# A nanobody against a DUF6968 domain

An aspartate in a surface loop offers a binder both a negative charge and a stretch of backbone to pair with. It belongs to the target of this study, a DUF6968 domain-containing protein from Pseudomonadota, and the binder is a nanobody. None of the binders was made or tested; all structures and effects on binding are predictions.

Target sequence: MIETPFVDRRFELDGGELIVRFFAPSKAPGGEFQCPYVIGWPEREVRRYACGEDGLQALMLAMRTVHSDLVESDAYKAGRLTWCDQADLDLPPTWGVGPLYDRPPQP

Starting nanobody: QVQLVESGGGLVQPRGSLRLSCAASGFTFSKYNMSWYRQAPGKEREMVSTIGLNGDYTNYSDSVKGRFTISRDNAKNTVYLHMNSLKPEDTAVYYCNAGRRSRFPWGQGTQVTVSS

The two are predicted to dock like this:
């Protein structure tokens, strides 16, 4: 019925939001791990999954595929899609650096 | 060092107009959404308007929609706020910044005073 995402990210899109949701990786009958994700475009949700050798790789590949899909979109190319008000979407493989990591949120 | 320098404020009569400017340096300006904020005495700083990386979209608070226009010039590293039909409740110090989460330091702001 209702899937509970493992994690999500809320992007700025045209002054509103684009929400991408990742669901917990699980082992498929074929032996591979699958990480489902949903890209919540305003006009249509895109539901896909990535496959990996284990759950962690499946999640990392899902994030990498989302990154590719987002930067290839017309919205991104037009400068209408950002995260934390920056063009850098902080998704693999070029993630985990910069001012937001140098000065993380304080309690 | 990130610097944000606001200018263009002043004293104006009701229904008057002003253009604010914000000169930015120390970061790649074209890679950030830019916003104007304002803070009236005794109130919290509030977002007034935001403009996307290339100016393709803009957003306005309900209190200024239709009266204020945000724009940017990426070649000059500058964001503008064109304020028309000014009201006494628009009186505040105006600031620019690169979004709520950027954690960039605030500039000194520029005072806008609309006589009552």
């Amino acid at each position: 019925m209702i899937e509970t995402p493992f994690v999500d990210r809320r992007f700025e899109l045209d002054g509103g939001e684009l929400i991408v949701r990742f669901f917990a990786p699980s082992k498929a009958p074929g032996g591979e791990f699958q990480c489902p994700y949903v890209i919540g475009w305003p006009e249509r949700e895109v539901r896909r999954y990535a496959c990996g050798e284990d759950g962690l790789q499946a999640l990392m590949l899902a994030m990498r595929t989302v990154h590719s899909d987002l930067v290839e979109s017309d919205a991104y190319k037009a400068g209408r899609l950002t995260w934390c008000d920056q063009a850098d979407l902080d998704l693999p493989p070029t993630w985990g650096v910069g001012p937001l990591y140098d000065r993380p949120p304080q309690p | 060092q990130v610097q944000l320098v606001e200018s263009g404020g002043g004293l104006v009569q009701p229904r008057g107009s002003l253009r604010l400017s914000c000169a930015a340096s120390g970061f790649t300006f074209s890679k950030y959404n830019m916003s104007w904020y304002r803070q009236a005495p005794g109130k919290e700083r509030e977002m007034v308007s935001t403009i996307g990386l290339n100016g393709d979209y803009t957003n306005y608070s309900d209190s200024v929609k239709g009266r204020f226009t945000i724009s940017r010039d990426n070649a000059k590293n500058t964001v503008y706020l064109h304020m028309n039909s000014l009201k006494p409740e628009d009186t505040a110090v105006y600031y620019c910044n690169a979004g709520r989460r950027s954690r960039f330091p605030w500039g000194q702001g520029t005072q806008v005073t609309v006589s009552s």

Numbering is sequential along each chain and follows no antibody scheme. The aspartate is target D85. In the starting model, N33 of the binder's CDR1 hydrogen-bonds to it and to target T82, and the backbones of N33 and D85 pair. CDR2 lies against target D14, G15, A78 and G79, while CDR3 reaches target C84, R103 and P105. Each mutant is built on the best design so far and compared with it.

## L53Q/N54V

These CDR2 changes are expected to reduce affinity sharply. Binder L53 rests on target G79, T82 and A87, and binder N54 hydrogen-bonds to the backbone of target A78. Glutamine brings a polar amide to a largely nonpolar patch, and valine has no side-chain donor. Either could explain why the mutant finds no reliable pose.

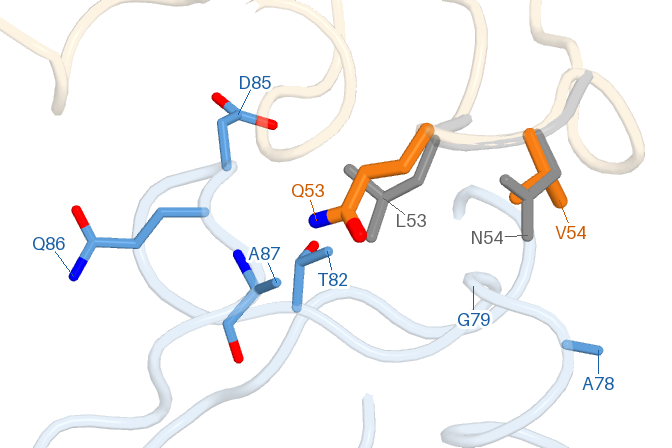
L53Q/N54V laid onto the earlier pose near target A78, G79, T82 and A87, with old side chains gray, new ones orange and target residues blue. These views use one predicted model apiece and draw its polar contacts as dashes; some don't hold up in repeat predictions, and the text doesn't count them.

## K31T/Y32P

This CDR1 pair ranks far worse. Binder K31 pairs its backbone with target A87, and binder Y32 lies against target Q86. Proline removes the aromatic ring and constrains the main chain, which may distort the segment that follows the target loop. No dependable complex emerges, so the starting design stays.

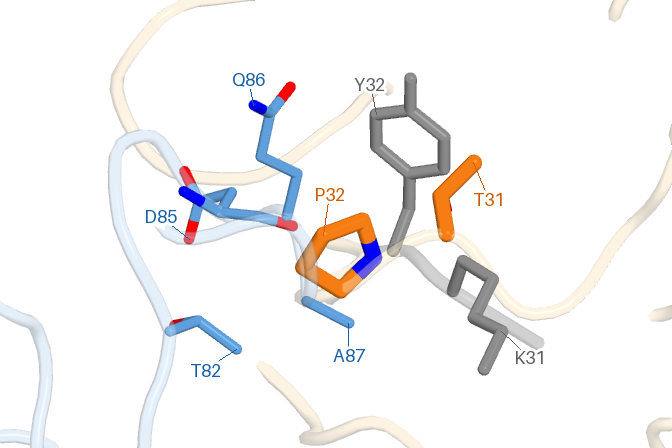
K31T/Y32P laid onto the earlier pose beside target D85, Q86 and A87.

## N33R/Y57F/R100K

The triple mutant is expected to enhance affinity and becomes the best design so far. Binder R33 keeps the backbone pairing with target D85 and adds a salt bridge to it. It gives up the hydrogen bond to target T82 but reaches target E12 and the backbone of D14. A long, positive side chain suits this acidic cluster.

Binder F57 covers target D14 and G15 as the tyrosine did, and binder K100, like the arginine before it, only grazes D85. Elsewhere, binder Y32 gains a hydrogen bond to target Q86 and binder R101 one to the backbone of target R10, while binder R103 loses its bond to the target backbone. N33R is the likeliest source of the gain, though it is not tested alone.

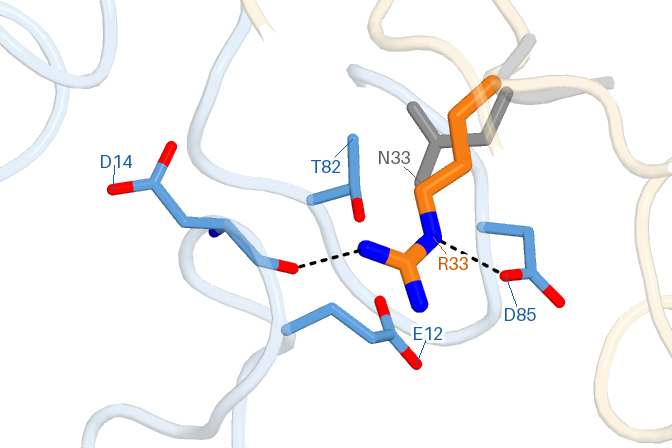
N33R among target E12, D14, T82 and D85.

## K31N/R33A/F57Y

This combination is computed to be strongly unfavorable. Alanine at binder position 33 can neither form a salt bridge with target D85 nor reach E12 and D14, and the model settles on no clear pose. F57Y merely restores a starting residue, so suspicion falls on R33A or on K31N, next to target A87.

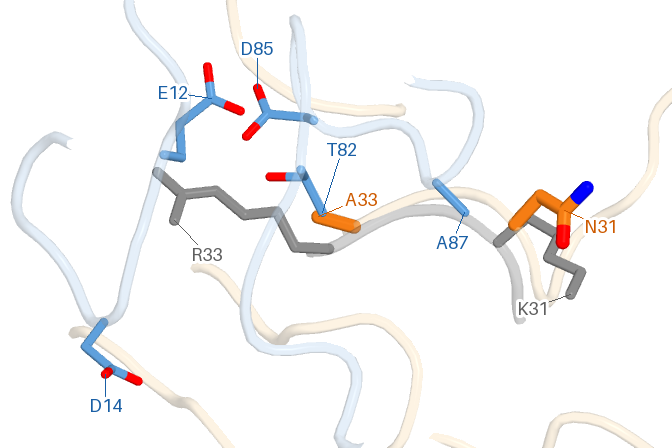
R33A and K31N with target E12, D14, D85 and A87.

## K31R/R33E/N54R/R101W

A large loss of affinity is expected from these changes. R33E puts a negative charge among the target's acids. R101W removes an arginine that now forms a salt bridge with target E12 and lies against W83 and C84. The new arginines, near target A87 and A78, do not rescue the mutant, whose placement is uncertain. Charge repulsion is a plausible cause.

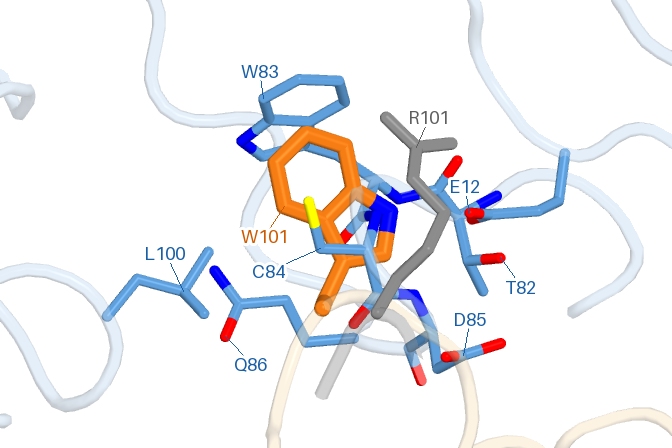
R101W laid onto the earlier pose near target E12, W83 and C84.

## K31L/D56S

This mutant ranks better, and both changes are carried forward. Binder L31 makes the same backbone hydrogen bond and packing contact with target A87 as lysine did. Binder S56 only brushes target A78, whereas the aspartate lay against A78 and R80. Leucine may be a more natural neighbor for alanine's methyl group, but the contacts do not explain the gain.

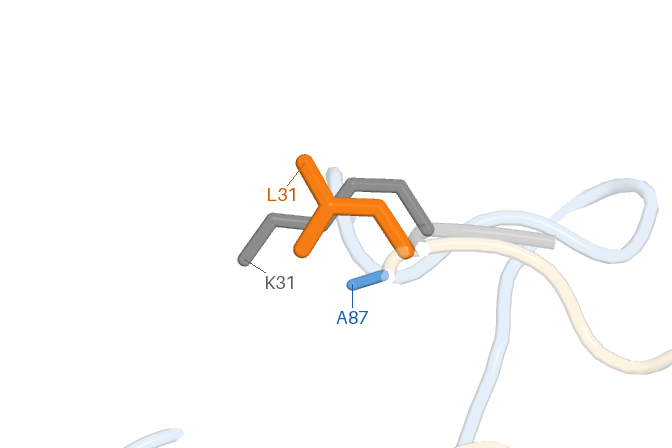
K31L next to target A87.

## Y32F/F57I/S102R/R103Y

The computed effect of this set is very unfavorable. The binder loses the hydroxyl of Y32 beside target Q86 and the flat ring of F57 over target D14 and G15. In CDR3, a bulky arginine replaces S102, which has a backbone hydrogen bond with target D85, and tyrosine replaces the arginine on target P105. With no trustworthy pose, the loss cannot be traced to one change.

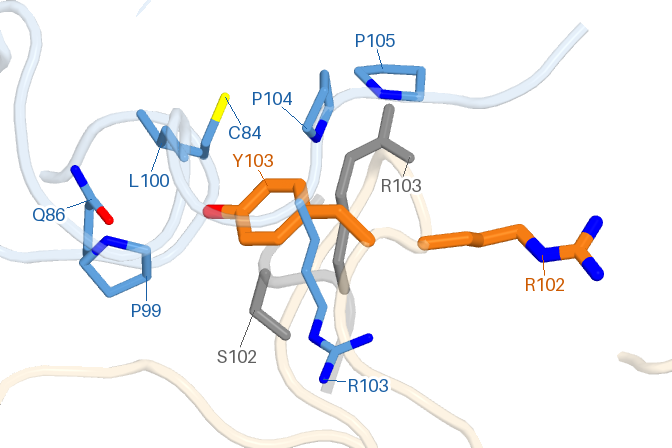
R103Y and S102R near target C84, L100, R103 and P105.

## G52S/F57L/S102R/R103F

Here the ranking falls far below the best design so far, with no convincing complex. Binder G52, at the edge of target G79, gains a side chain, and an aromatic ring again replaces the arginine on target P105. Like the previous mutant, this one carries S102R and an aliphatic residue at binder position 57. Those shared features are suspects, though neither is isolated.

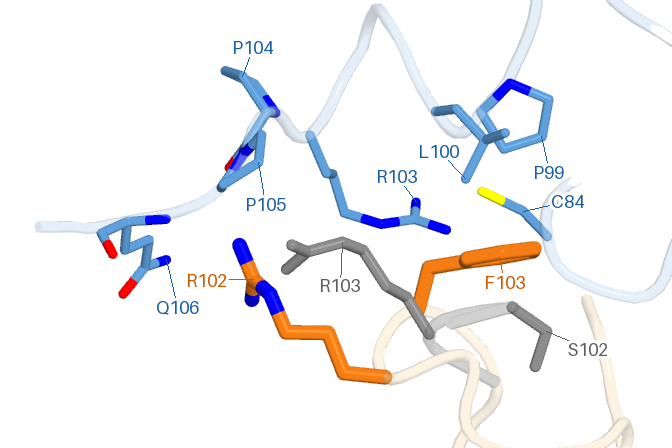
R103F and S102R laid onto the earlier pose near target L100, R103 and P105.

## R33Y/L53I/N59L/G99D

These changes are expected to reduce affinity greatly. R33Y removes the binder's positive charge at target D85, and G99D adds a negative one nearby. L53I places a branch close to a backbone that pairs with target G79, while N59L alters a marginal contact with target G15. The pose is unresolved, and poorer charge matching is a reasonable explanation.

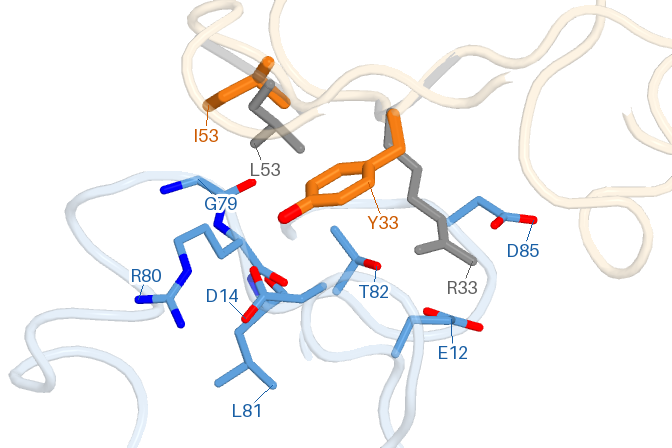
R33Y and L53I laid onto the earlier pose near target E12, D14, G79 and D85.

## G99Y/R101N

This CDR3 pair is computed to be highly unfavorable and yields no reliable pose. Asparagine is neutral and short, so it cannot reproduce the salt bridge from binder R101 to target E12. Tyrosine in place of binder G99 may also crowd target D85 or restrict the binder's loop.

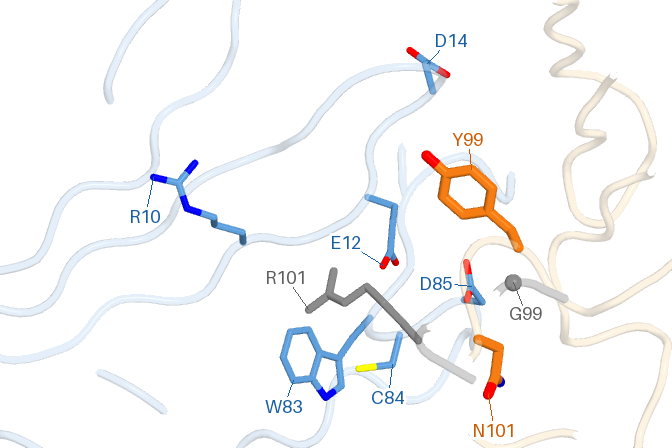
G99Y/R101N laid onto the earlier pose near target R10, E12, C84 and D85.

## Y32D/S56I/A98V/S102V

This mutant ranks much worse. Y32D trades the ring on target Q86 for a carboxylate close to an already acidic loop. The other changes put branched, nonpolar side chains near target A78 and D85, where the binder had small ones. Repulsion or crowding could be why no arrangement is modelled with confidence.

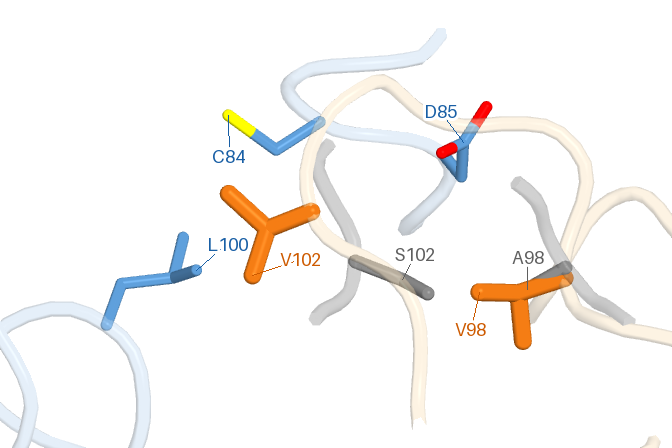
S102V and A98V laid onto the earlier pose near target C84, D85 and L100.

## R33N/K100R/R101L/S102K

Affinity is expected to drop steeply with this set. Binder N33 and R100 are both starting residues, so each is compatible with a docked model. Combined with R101L, however, R33N strips away the salt bridges to both target D85 and E12. Lysine at binder position 102 does not appear to compensate, and the pose is lost.

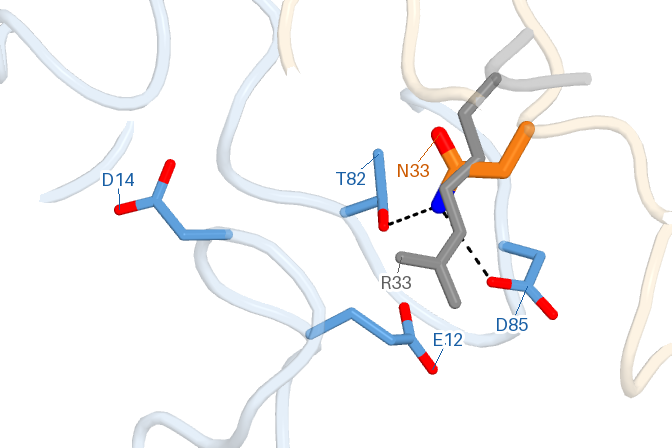
R33N with target E12, D14, T82 and D85.

## R33L/K100R

The pair is computed to be strongly unfavorable, leaving no well-defined complex. Since K100R restores a starting residue that barely meets target D85, R33L is the probable cause. Leucine offers packing but none of the side-chain hydrogen bonds that arginine or asparagine can make at binder position 33.

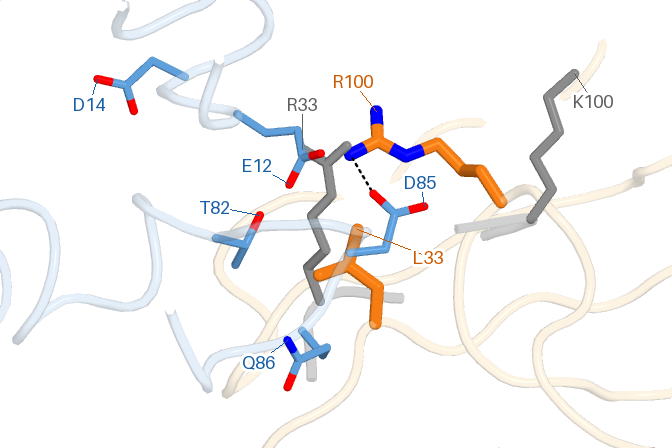
R33L/K100R near target E12, D14 and D85.

## Y32N/R101W/S102K

This triple mutant ranks far worse. Asparagine offers target Q86 less surface than binder Y32 did, and lysine lengthens the side chain at binder position 102, near target D85. Tryptophan at binder position 101 could in principle lie against target W83, but it cannot pair with the charge of E12. The model gives no firm pose to separate these effects.

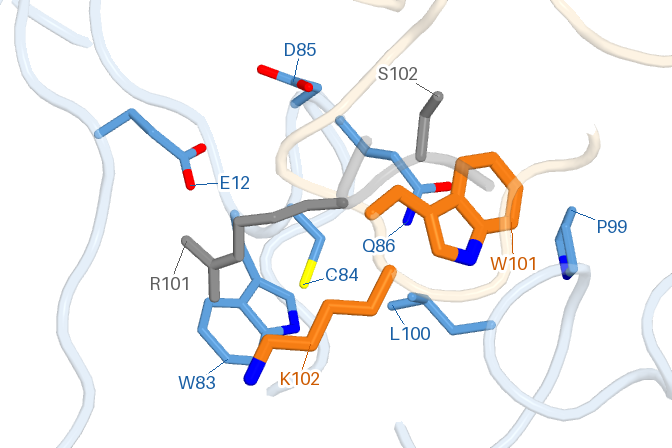
R101W and S102K near target E12, W83, C84 and D85.

## F57K/R101I

These changes are expected to reduce affinity substantially. A lysine at binder position 57 might seem to suit target D14, but it sacrifices the ring lying over D14 and G15. Isoleucine cannot make binder R101's polar contacts with target R10 and E12. Either loss could account for the lack of a credible pose.

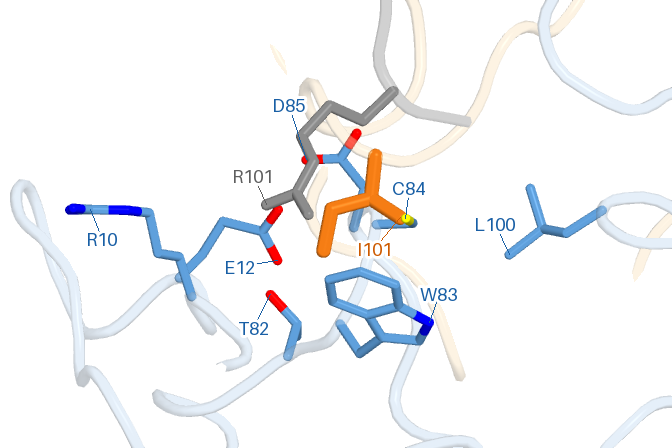
R101I laid onto the earlier pose near target R10, E12, W83 and C84.

## T28D/N54S/S102H/R103P

This set is computed to be favorable and becomes the best design so far. The pose shifts. Binder H102 hydrogen-bonds to the backbone of target L100 and R103 and packs against target L100 and P105. Binder P103 meets target Q106 and may stiffen CDR3. The backbone hydrogen bond with target D85 is lost at binder position 102 and gained at G99, and binder R33 and L53 now lie against target T82.

There are costs. Binder S54 lacks the asparagine's hydrogen bond to target A78, and binder L53 loses its backbone pairing with target G79. Binder R101 leaves target R10 and E12 for P105 and Q106, so its salt bridge is dispensable in this pose. Binder D28 makes no steady contact. The remodelled CDR3 probably drives the gain, but no single change can be credited.

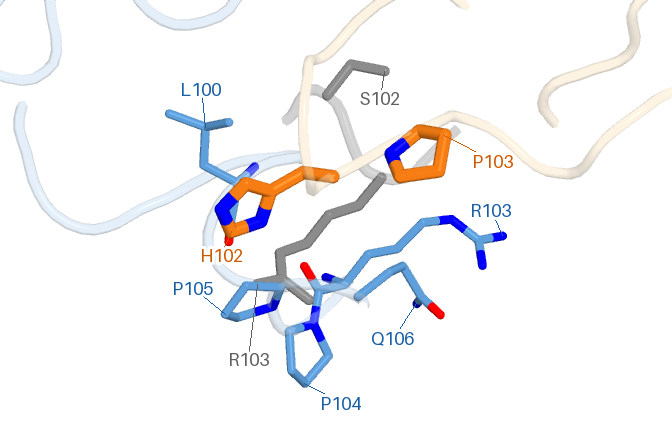
S102H and R103P near target L100, R103, P105 and Q106, with the old binder laid onto the new pose.

## The resulting design

The best design overall combines N33R/Y57F/R100K, K31L/D56S and T28D/N54S/S102H/R103P. It ranks far better than the start, and its interface is predicted with confidence.

Final nanobody: QVQLVESGGGLVQPRGSLRLSCAASGFDFSLYRMSWYRQAPGKEREMVSTIGLSGSFTNYSDSVKGRFTISRDNAKNTVYLHMNSLKPEDTAVYYCNAGKRHPFPWGQGTQVTVSS

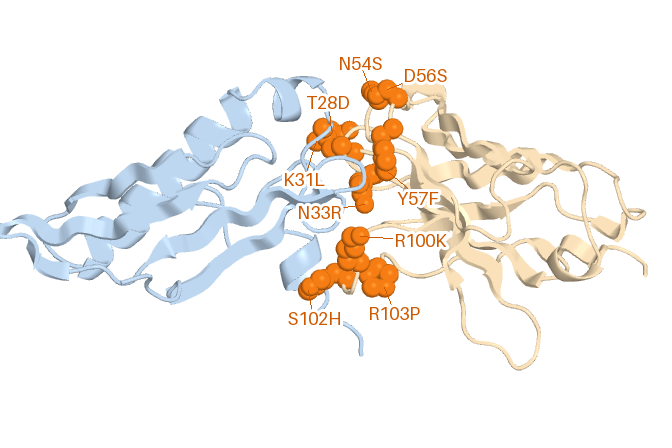
The final complex, with the target pale blue, the binder pale orange and side chains that differ from the start as orange spheres.

## What this target wants

The predictions favor a binder anchored on the target loop from D85 to A87. Binder positions 31 and 33 pair with its backbone, with leucine beside target A87, tyrosine at 32 against target Q86, and arginine at 33 spanning target D85, E12 and D14. In CDR2, they favor leucine at 53 on target G79 and T82, and an aromatic ring at 57 over target D14 and G15.

CDR3 supplies a second surface. Binder G99 and K100 make backbone hydrogen bonds with target D85, while the binder's R101, H102, P103, F104 and P105 cover the target's tail between P99 and Q106. Histidine suits position 102 because it can both pack and hydrogen-bond.

The predictions disfavor nonpolar or acidic residues at binder position 33, added negative charge near target D85, and loss of the rings at 32 and 57. Every mutant that replaces binder R101 or G99 also ranks far worse. All these changes come in combinations, so the warnings are inferences, best supported at position 33.